The target is a GCN5 family acetyltransferase from Actinomycetes: MLTVVPVDQASWADLQAIFGDRGDPARCRCQYFKDTPAEWRSGTAEERAERLRAQTADHATGLVAYLGGEPAGWCAVEPRTAYRRLLTSRLVWAGRDEDKADDGVWAVTCFVTRKGFRRQGVSTALAKAAGEFARERGARAVEGYPLVVEPGQKLAWPGELFVGTTGIFADAGFTEVSRPTARRVVMRLTC

The starting binder is an antibody Fv: VH: EVKLDETGGGLVQPGRPMKLSCVASGFDFEEAWMNWVRQSPEKGLEWVAQILDPWYDSETYYSDSVKGRFTISRDDSKSSVYLQMNNLRVEDMGIYYCTGTLGDFVYWGQGTSVTVSS VL: DVVMTQTPLSLPVSLGDQASISCRSSQSIEDFFFDSNLRWYLQKPGQSPKVLIYKASNRDSGVPDRFSGSGSGTDFTLKISRVEAEDLGVYFCSQHYDFPITFGGGTKLEIK

In silico complex, binder last:
Amino acid sequence: MLTVVPVDQASWADLQAIFGDRGDPARCRCQYFKDTPAEWRSGTAEERAERLRAQTADHATGLVAYLGGEPAGWCAVEPRTAYRRLLTSRLVWAGRDEDKADDGVWAVTCFVTRKGFRRQGVSTALAKAAGEFARERGARAVEGYPLVVEPGQKLAWPGELFVGTTGIFADAGFTEVSRPTARRVVMRLTC
Amino acid sequence: EVKLDETGGGLVQPGRPMKLSCVASGFDFEEAWMNWVRQSPEKGLEWVAQILDPWYDSETYYSDSVKGRFTISRDDSKSSVYLQMNNLRVEDMGIYYCTGTLGDFVYWGQGTSVTVSS
Amino acid sequence: DVVMTQTPLSLPVSLGDQASISCRSSQSIEDFFFDSNLRWYLQKPGQSPKVLIYKASNRDSGVPDRFSGSGSGTDFTLKISRVEAEDLGVYFCSQHYDFPITFGGGTKLEIK
Repeated sequence: MLTVVPVDQASWADLQAIFGDRGDPARCRCQYFKDTPAEWRSGTAEERAERLRAQTADHATGLVAYLGGEPAGWCAVEPRTAYRRLLTSRLVWAGRDEDKADDGVWAVTCFVTRKGFRRQGVSTALAKAAGEFARERGARAVEGYPLVVEPGQKLAWPGELFVGTTGIFADAGFTEVSRPTARRVVMRLTC
Repeated sequence: EVKLDETGGGLVQPGRPMKLSCVASGFDFEEAWMNWVRQSPEKGLEWVAQILDPWYDSETYYSDSVKGRFTISRDDSKSSVYLQMNNLRVEDMGIYYCTGTLGDFVYWGQGTSVTVSS
Repeated sequence: DVVMTQTPLSLPVSLGDQASISCRSSQSIEDFFFDSNLRWYLQKPGQSPKVLIYKASNRDSGVPDRFSGSGSGTDFTLKISRVEAEDLGVYFCSQHYDFPITFGGGTKLEIK
């Protein structure tokens, strides 16, 4: 039984169980899109964990998935304007004429599936719930920035998978609205 | 101080096996992705195999030229990475480097020589 | 496979000269963060390669500021502002974006 709740209805202990204490999730804590390049390079895993704790204590900045009562996954979802790195991204803005300050467009920027809970639909459930969550809070649209994983193409670093894949977002009802490169797309769900 | 110490190279006849070892120190080995890279005068630098950290279930990747013949493995309790090379060919000869990455940090060993000759 | 092409193959210089080495990839190696996954190495005679530059433009720890990397996407340049004797050797670029990981053929920096 797979359920998804806003993070303010989950414990910090459950969120820590999802991120773990080793590996890429523990080092990133989904802070990448909130950092400038300089802040990212100089920051520590401990500093990023403390920022995540403060952010999630302040308001629901993401969603937590439970599978069989166990914390299984996380996704970050906020207004697009909350993610400073996106303001300067060529990916987001290439060929698009939109107001960068528009709080009506939200973004799903980072998925973490707890080790031992992979390949059980957790990320797809989170992406679907992110659309509902954002709509309930007045969003006109939700975006994701997934990788295109084509037949026969191997992934050089699985860390890029934290943004999700086109399959996950397509299964969640998102459609492609921009393709600035062969492997990088913008997908959108209109609320 | 970071060190990557490769051992196990030497002379081997074609068709025979050889196992390389690399012992690491000075960085968090369990968080690192480890590789073998070889160098020959004819082909230059050539990536051979990669093994990821345990978060990614220590998943392995191989170049097409060695797939099915070579096996990379790691023992995190010994901070060690290995390359089992089966059915060696003359074109496999060269200097084999153990390399590691930890975030933006990149580490190389000094290499061990593999000579494949009848 | 992503082909990495270096030019020139040999670069004779006098000590104190500026040197410039080009590396081109057959396709973009820019990741979803817009970082180019390009490294530069120096291999001195009898030694293993040593990383100089990561992500196209960032100097590794202890690398002198006379080394600079630039470029993005497919076109990359390593510059040495004033060549010293310790800079002589073979320079390699590599991409770490797509499998298989691939290296340039090398550029030998040598005395005229």

Numbering is sequential along each chain. Binder residues carry HC (heavy chain) or LC (light chain), and unmarked residues are the target's. All structures and binding outcomes here are computed, not measured.

The HC faces a basic patch of R22, R27, K115 and R118, along with D24, W157 and P158. The LC meets the K154–A156 loop, E160, R90, R183, R184 and hydrophobic residues including F33 and V163. Each mutant is built on and compared with the baseline, the best design so far.

The first mutant combines HC Y56I, LC D31Y and LC F99S. HC Y56 hydrogen-bonds to D24 and lies against P158, LC D31 sits near the like-charged E160, and LC F99 rests on K154–A156. Predicted binding is far weaker. No reliable pose emerges, so the cause is uncertain, though losing two aromatic contacts could be costly.

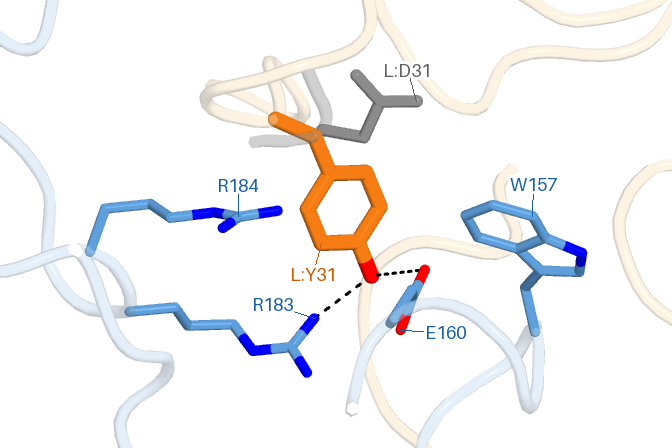
LC D31Y near E160, R183 and R184, with the old side chain gray, the new one orange and target residues blue. Throughout, dashed lines are the polar contacts of just the one model drawn; the text follows the consensus of the predictions, so the two can differ.

HC D28E lengthens a side chain that forms a salt bridge with R22, while HC Y56P replaces the tyrosine between D24 and P158. This mutant ranks far lower, and its placement is unresolved. Proline cannot supply tyrosine's hydrogen bond and may also distort CDR-H2.

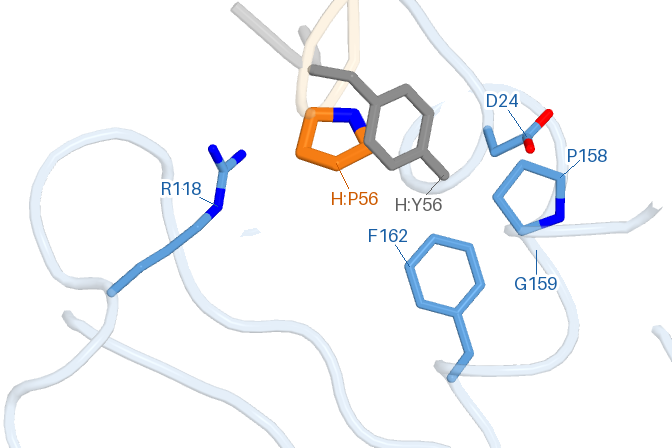
HC Y56P with D24, P158 and G159.

Next come HC W55L, LC E30W and LC Y97F. HC W55 covers G23 and P25, LC E30 pairs with R90, and LC Y97 contacts E160 and R183. Computed binding goes down sharply. Without a dependable pose, the smaller packing surface, lost charge and missing hydroxyl all remain suspects.

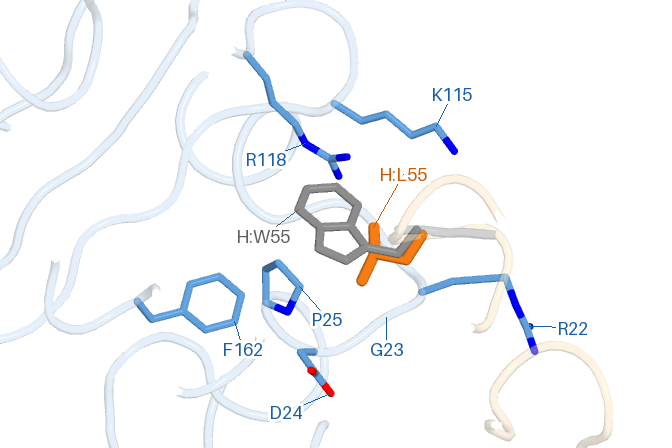
HC W55L near G23, P25 and R118, overlaid on the earlier design's pose.

HC E30R and HC E31D alter neighboring CDR-H1 glutamates. Both form salt bridges with R22, and HC E31 also reaches R27 and the G23 backbone. Predicted affinity rises, and both mutations enter the baseline. HC D31 keeps the R22 bridge, HC R30 lies against R22 despite their like charges, and LC F32 gains contact with Y145. These contacts do not readily explain the improvement.

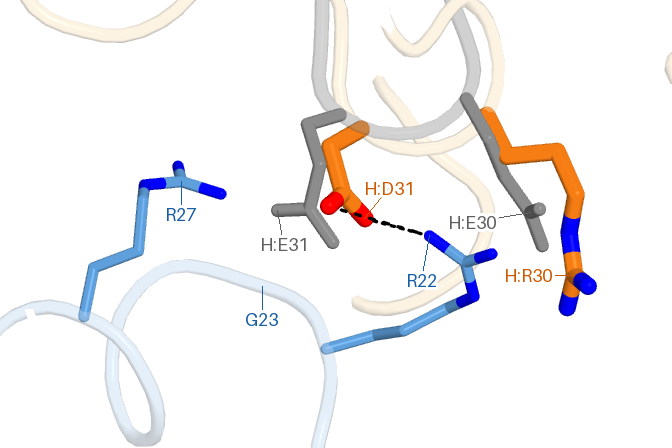
HC E30R and HC E31D with R22, G23 and R27.

In CDR-H2, HC P54D, HC W55A and HC D57S change a backbone hydrogen-bond partner of K115, the ring over G23, P25 and F162, and an acid bridging K115 and R118. Predicted affinity falls steeply, and the model cannot confidently place the binder. Removing both ring and bridges plausibly leaves this loop little to hold.

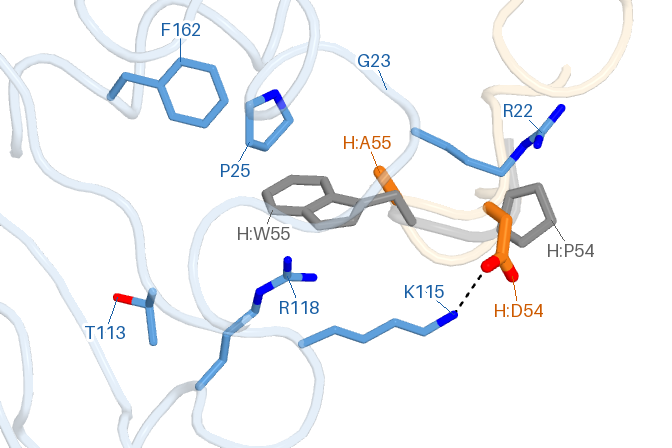
HC P54D and HC W55A near P25, K115, R118 and F162.

Another mutant pairs HC D57S with HC L52D and LC F99M. Besides the bridging aspartate, it replaces a leucine grazing P158 and a phenylalanine on L155 and A156. It ranks lower. HC S57 only brushes R118, HC D52 makes no lasting contact, and LC M99 gains a backbone hydrogen bond with K154. Lost salt bridges, including one between HC E59 and K154, probably outweigh the gains.

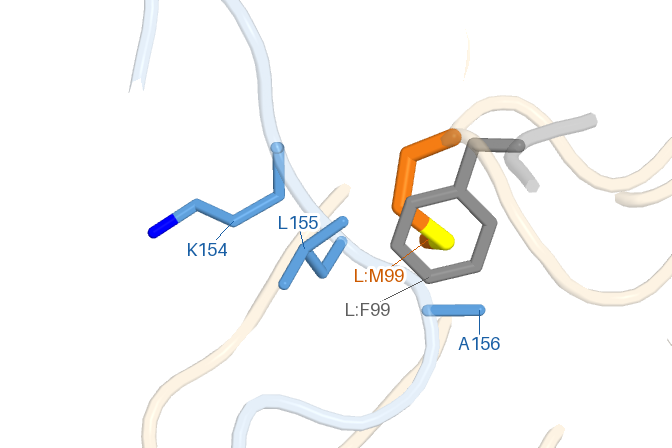
LC F99M with K154, L155 and A156.

HC Y56F removes the hydroxyl from the tyrosine bonded to D24, and HC L102V shortens a CDR-H3 residue that just reaches R27. Predicted binding is much weaker, with no trustworthy pose. Since the leucine makes so little contact, the hydroxyl is the likelier cause.

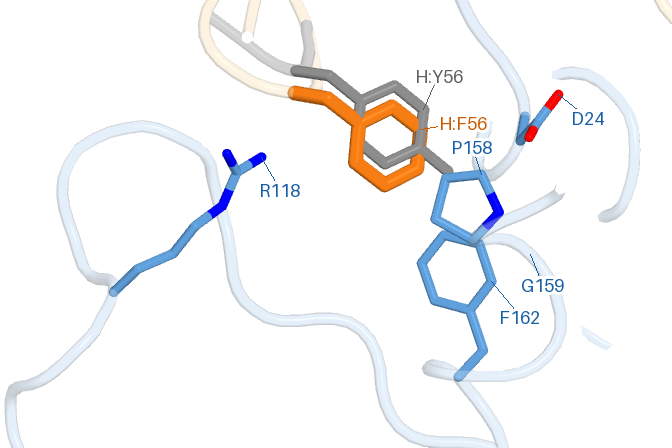
HC Y56F beside D24, P158 and G159.

HC D31Q and LC E30S neutralize the partners of R22 and R90, while LC F99W enlarges the ring on L155 and A156. The mutant ranks far below the baseline. Its pose is uncertain, and either lost charge pairing or added bulk could be responsible.

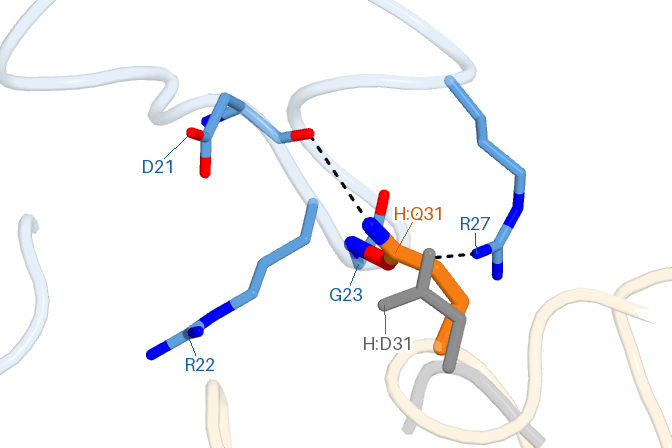
HC D31Q near R22, G23 and R27.

HC Y56F returns at D24, now with HC L102F near R27 and LC F99Y at L155 and A156. Computed binding goes far down, and no convincing pose forms. A second loss with HC F56 strengthens the case for the hydroxyl, although neither mutant isolates it.

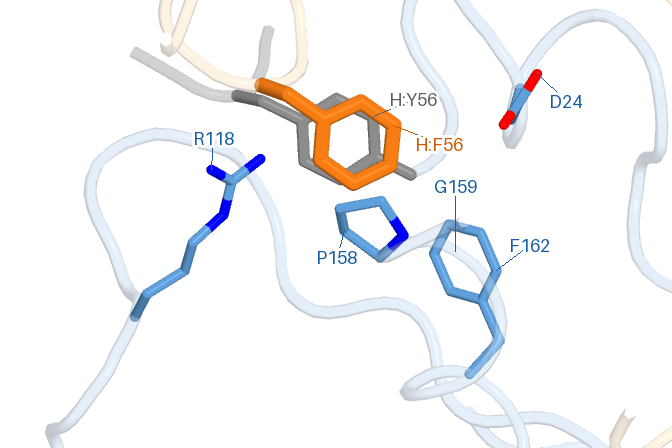
HC Y56F with D24, R118 and P158.

HC W33F shrinks the ring on W157 and P158, LC D98Y replaces an acid paired with R183, and LC F99L changes the side chain on L155 and A156. Predicted binding is far stronger, and all three carry forward. HC F33 retains the tryptophan's partners, LC Y98 lies against Q153 and L155, and LC L99 forms a backbone hydrogen bond with K154. Elsewhere, HC Y56 gains a bond to the G159 backbone. CDR-L3 may fit the target loop better, but the K154 bond alone seems insufficient, since the lower-ranked LC M99 mutant also has it.

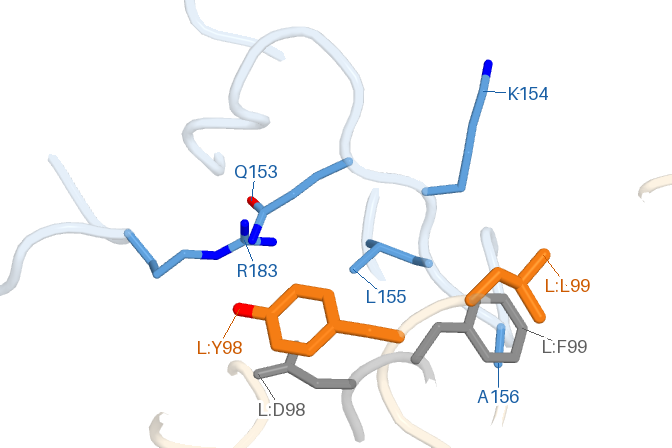
LC D98Y and LC F99L with Q153–A156 and R183.

HC D28G removes a bridge to R22. It comes with LC D31Y, which replaces an acid near E160 whose backbone now bonds to R184. Predicted affinity is about unchanged, so the baseline stays. HC G28 has no stable contact, LC Y31 meets W157, and LC F32 trades F33, V163 and R184 for Y32 and W157. Gains and losses may cancel, and LC D31Y looks less likely to explain the first mutant's decline.

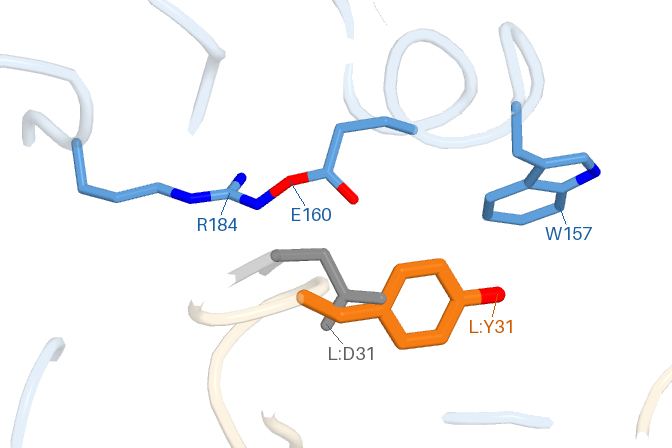
LC D31Y with W157, E160 and R184.

HC F33Y adds a hydroxyl near W157 and P158, HC Y56M replaces the partner of D24 and G159, and LC L99I reshapes the residue on K154 and A156. Computed binding goes down. HC Y33 and LC I99 preserve their contacts, whereas HC M56 keeps only P158. The missing hydrogen bonds are the likeliest reason.

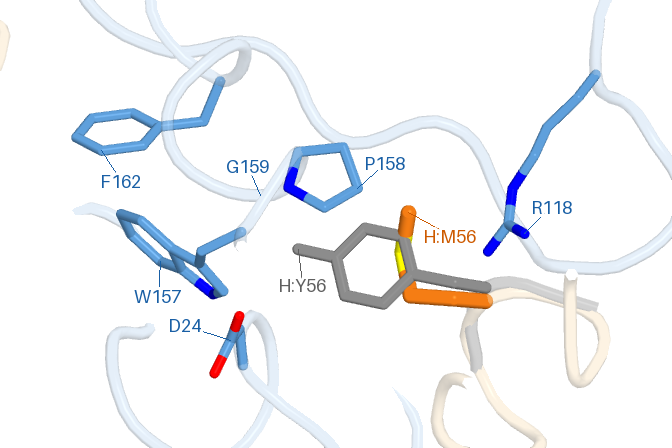
HC Y56M near D24, P158 and G159.

LC D31N, LC F32W and LC Y97N all change residues around E160. LC D31 shares its charge, LC F32 also touches F33, V163 and R184, and LC Y97 hydrogen-bonds to E160 and the A156 backbone. Predicted affinity rises, making this the new baseline. LC N31 contacts E160 without charge repulsion, while LC N97 keeps just the A156 backbone bond. LC W32 extends to Y145 and L147 and hydrogen-bonds to the backbone of Y145 and P146. The indole's larger surface and NH donor probably help, though the mutations share the credit.

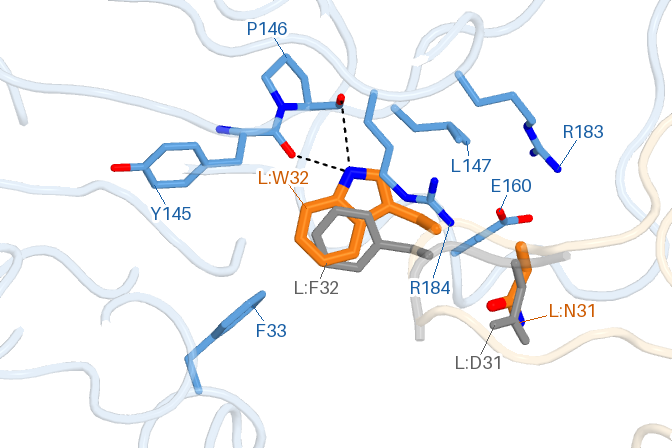
LC F32W and LC D31N with Y145–L147, E160 and R184.

HC D28V and HC R30K change residues beside R22, and LC E30Q neutralizes an acid now paired with R184. This mutant ranks lower. HC V28 hardly reaches R22, HC K30 behaves like the arginine, and LC Q30 makes only a hydrogen bond to R184. Lost salt bridges may explain it, perhaps especially the one to R184, as the HC G28 mutant held level.

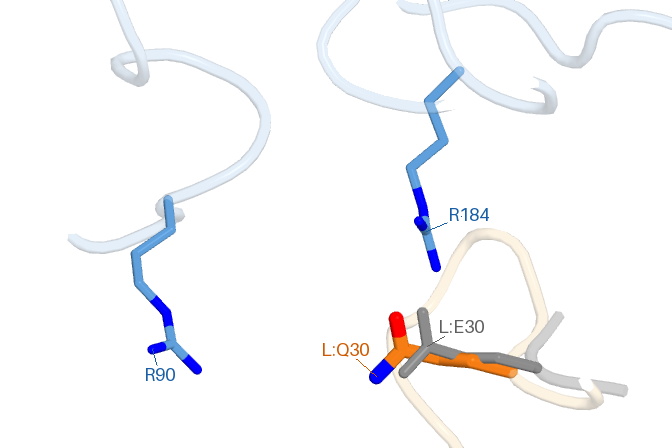
LC E30Q with R90 and R184.

HC F33Y, at W157 and P158, is now combined with HC Y56D, at D24 and G159, and LC N31Q, at E160 and R184. Predicted binding is far weaker. HC Y33 keeps its partners, but HC D56 puts a negative charge beside D24. LC Q31 loses the R184 backbone bond, and the LC E30 bridge to R184 disappears. Repulsion likely compounds the loss of the tyrosine.

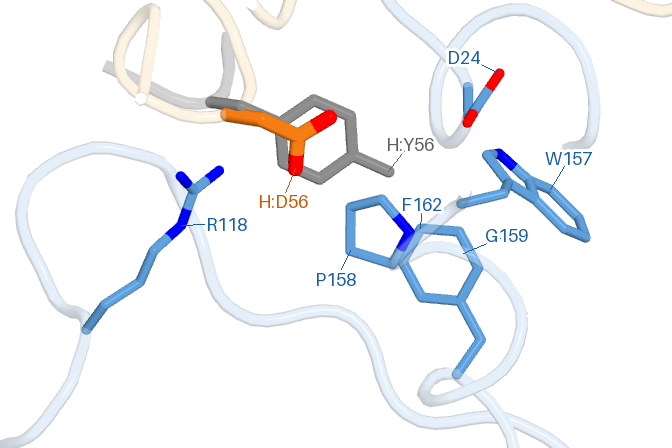
HC Y56D beside D24, P158 and G159.

The best design carries HC E30R, HC E31D, HC W33F, LC D31N, LC F32W, LC Y97N, LC D98Y and LC F99L. It ranks far above the start, with a confidently predicted interface.

Its sequence is: VH: EVKLDETGGGLVQPGRPMKLSCVASGFDFRDAFMNWVRQSPEKGLEWVAQILDPWYDSETYYSDSVKGRFTISRDDSKSSVYLQMNNLRVEDMGIYYCTGTLGDFVYWGQGTSVTVSS VL: DVVMTQTPLSLPVSLGDQASISCRSSQSIENWFFDSNLRWYLQKPGQSPKVLIYKASNRDSGVPDRFSGSGSGTDFTLKISRVEAEDLGVYFCSQHNYLPITFGGGTKLEIK

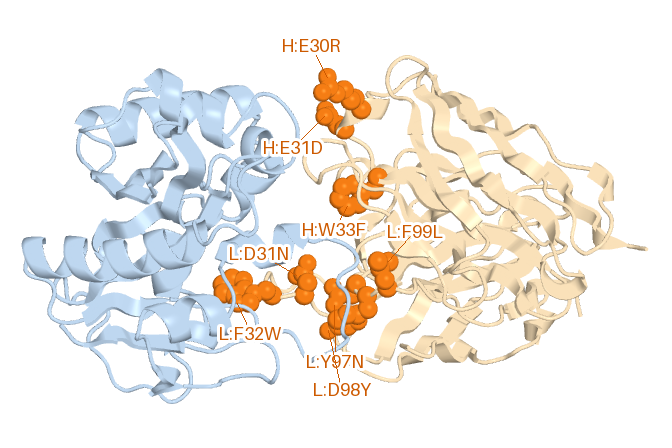
The final complex, with the target pale blue, the binder pale orange and changed side chains as orange spheres.

Although no mutation is tested alone, the predictions favor aromatic contacts flanked by acids. On the heavy chain, they favor HC Y56 for bonding to D24 and G159, HC W55 over P25 and F162, and HC F33 against W157 and P158. HC D31 and HC D57 supply negative charge to the basic patch, while HC D28 appears more dispensable.

On the light chain, they favor LC W32 among F33, Y145, L147 and V163, neutral LC N31 beside E160, and acidic LC E30 at R184. LC Y98 and the aliphatic LC L99 suit the Q153–A156 loop, where LC N97 bonds through its backbone. The predictions argue against replacing HC Y56, especially with an acid, shrinking HC W55, or removing the charges that meet K115, R118 and R184.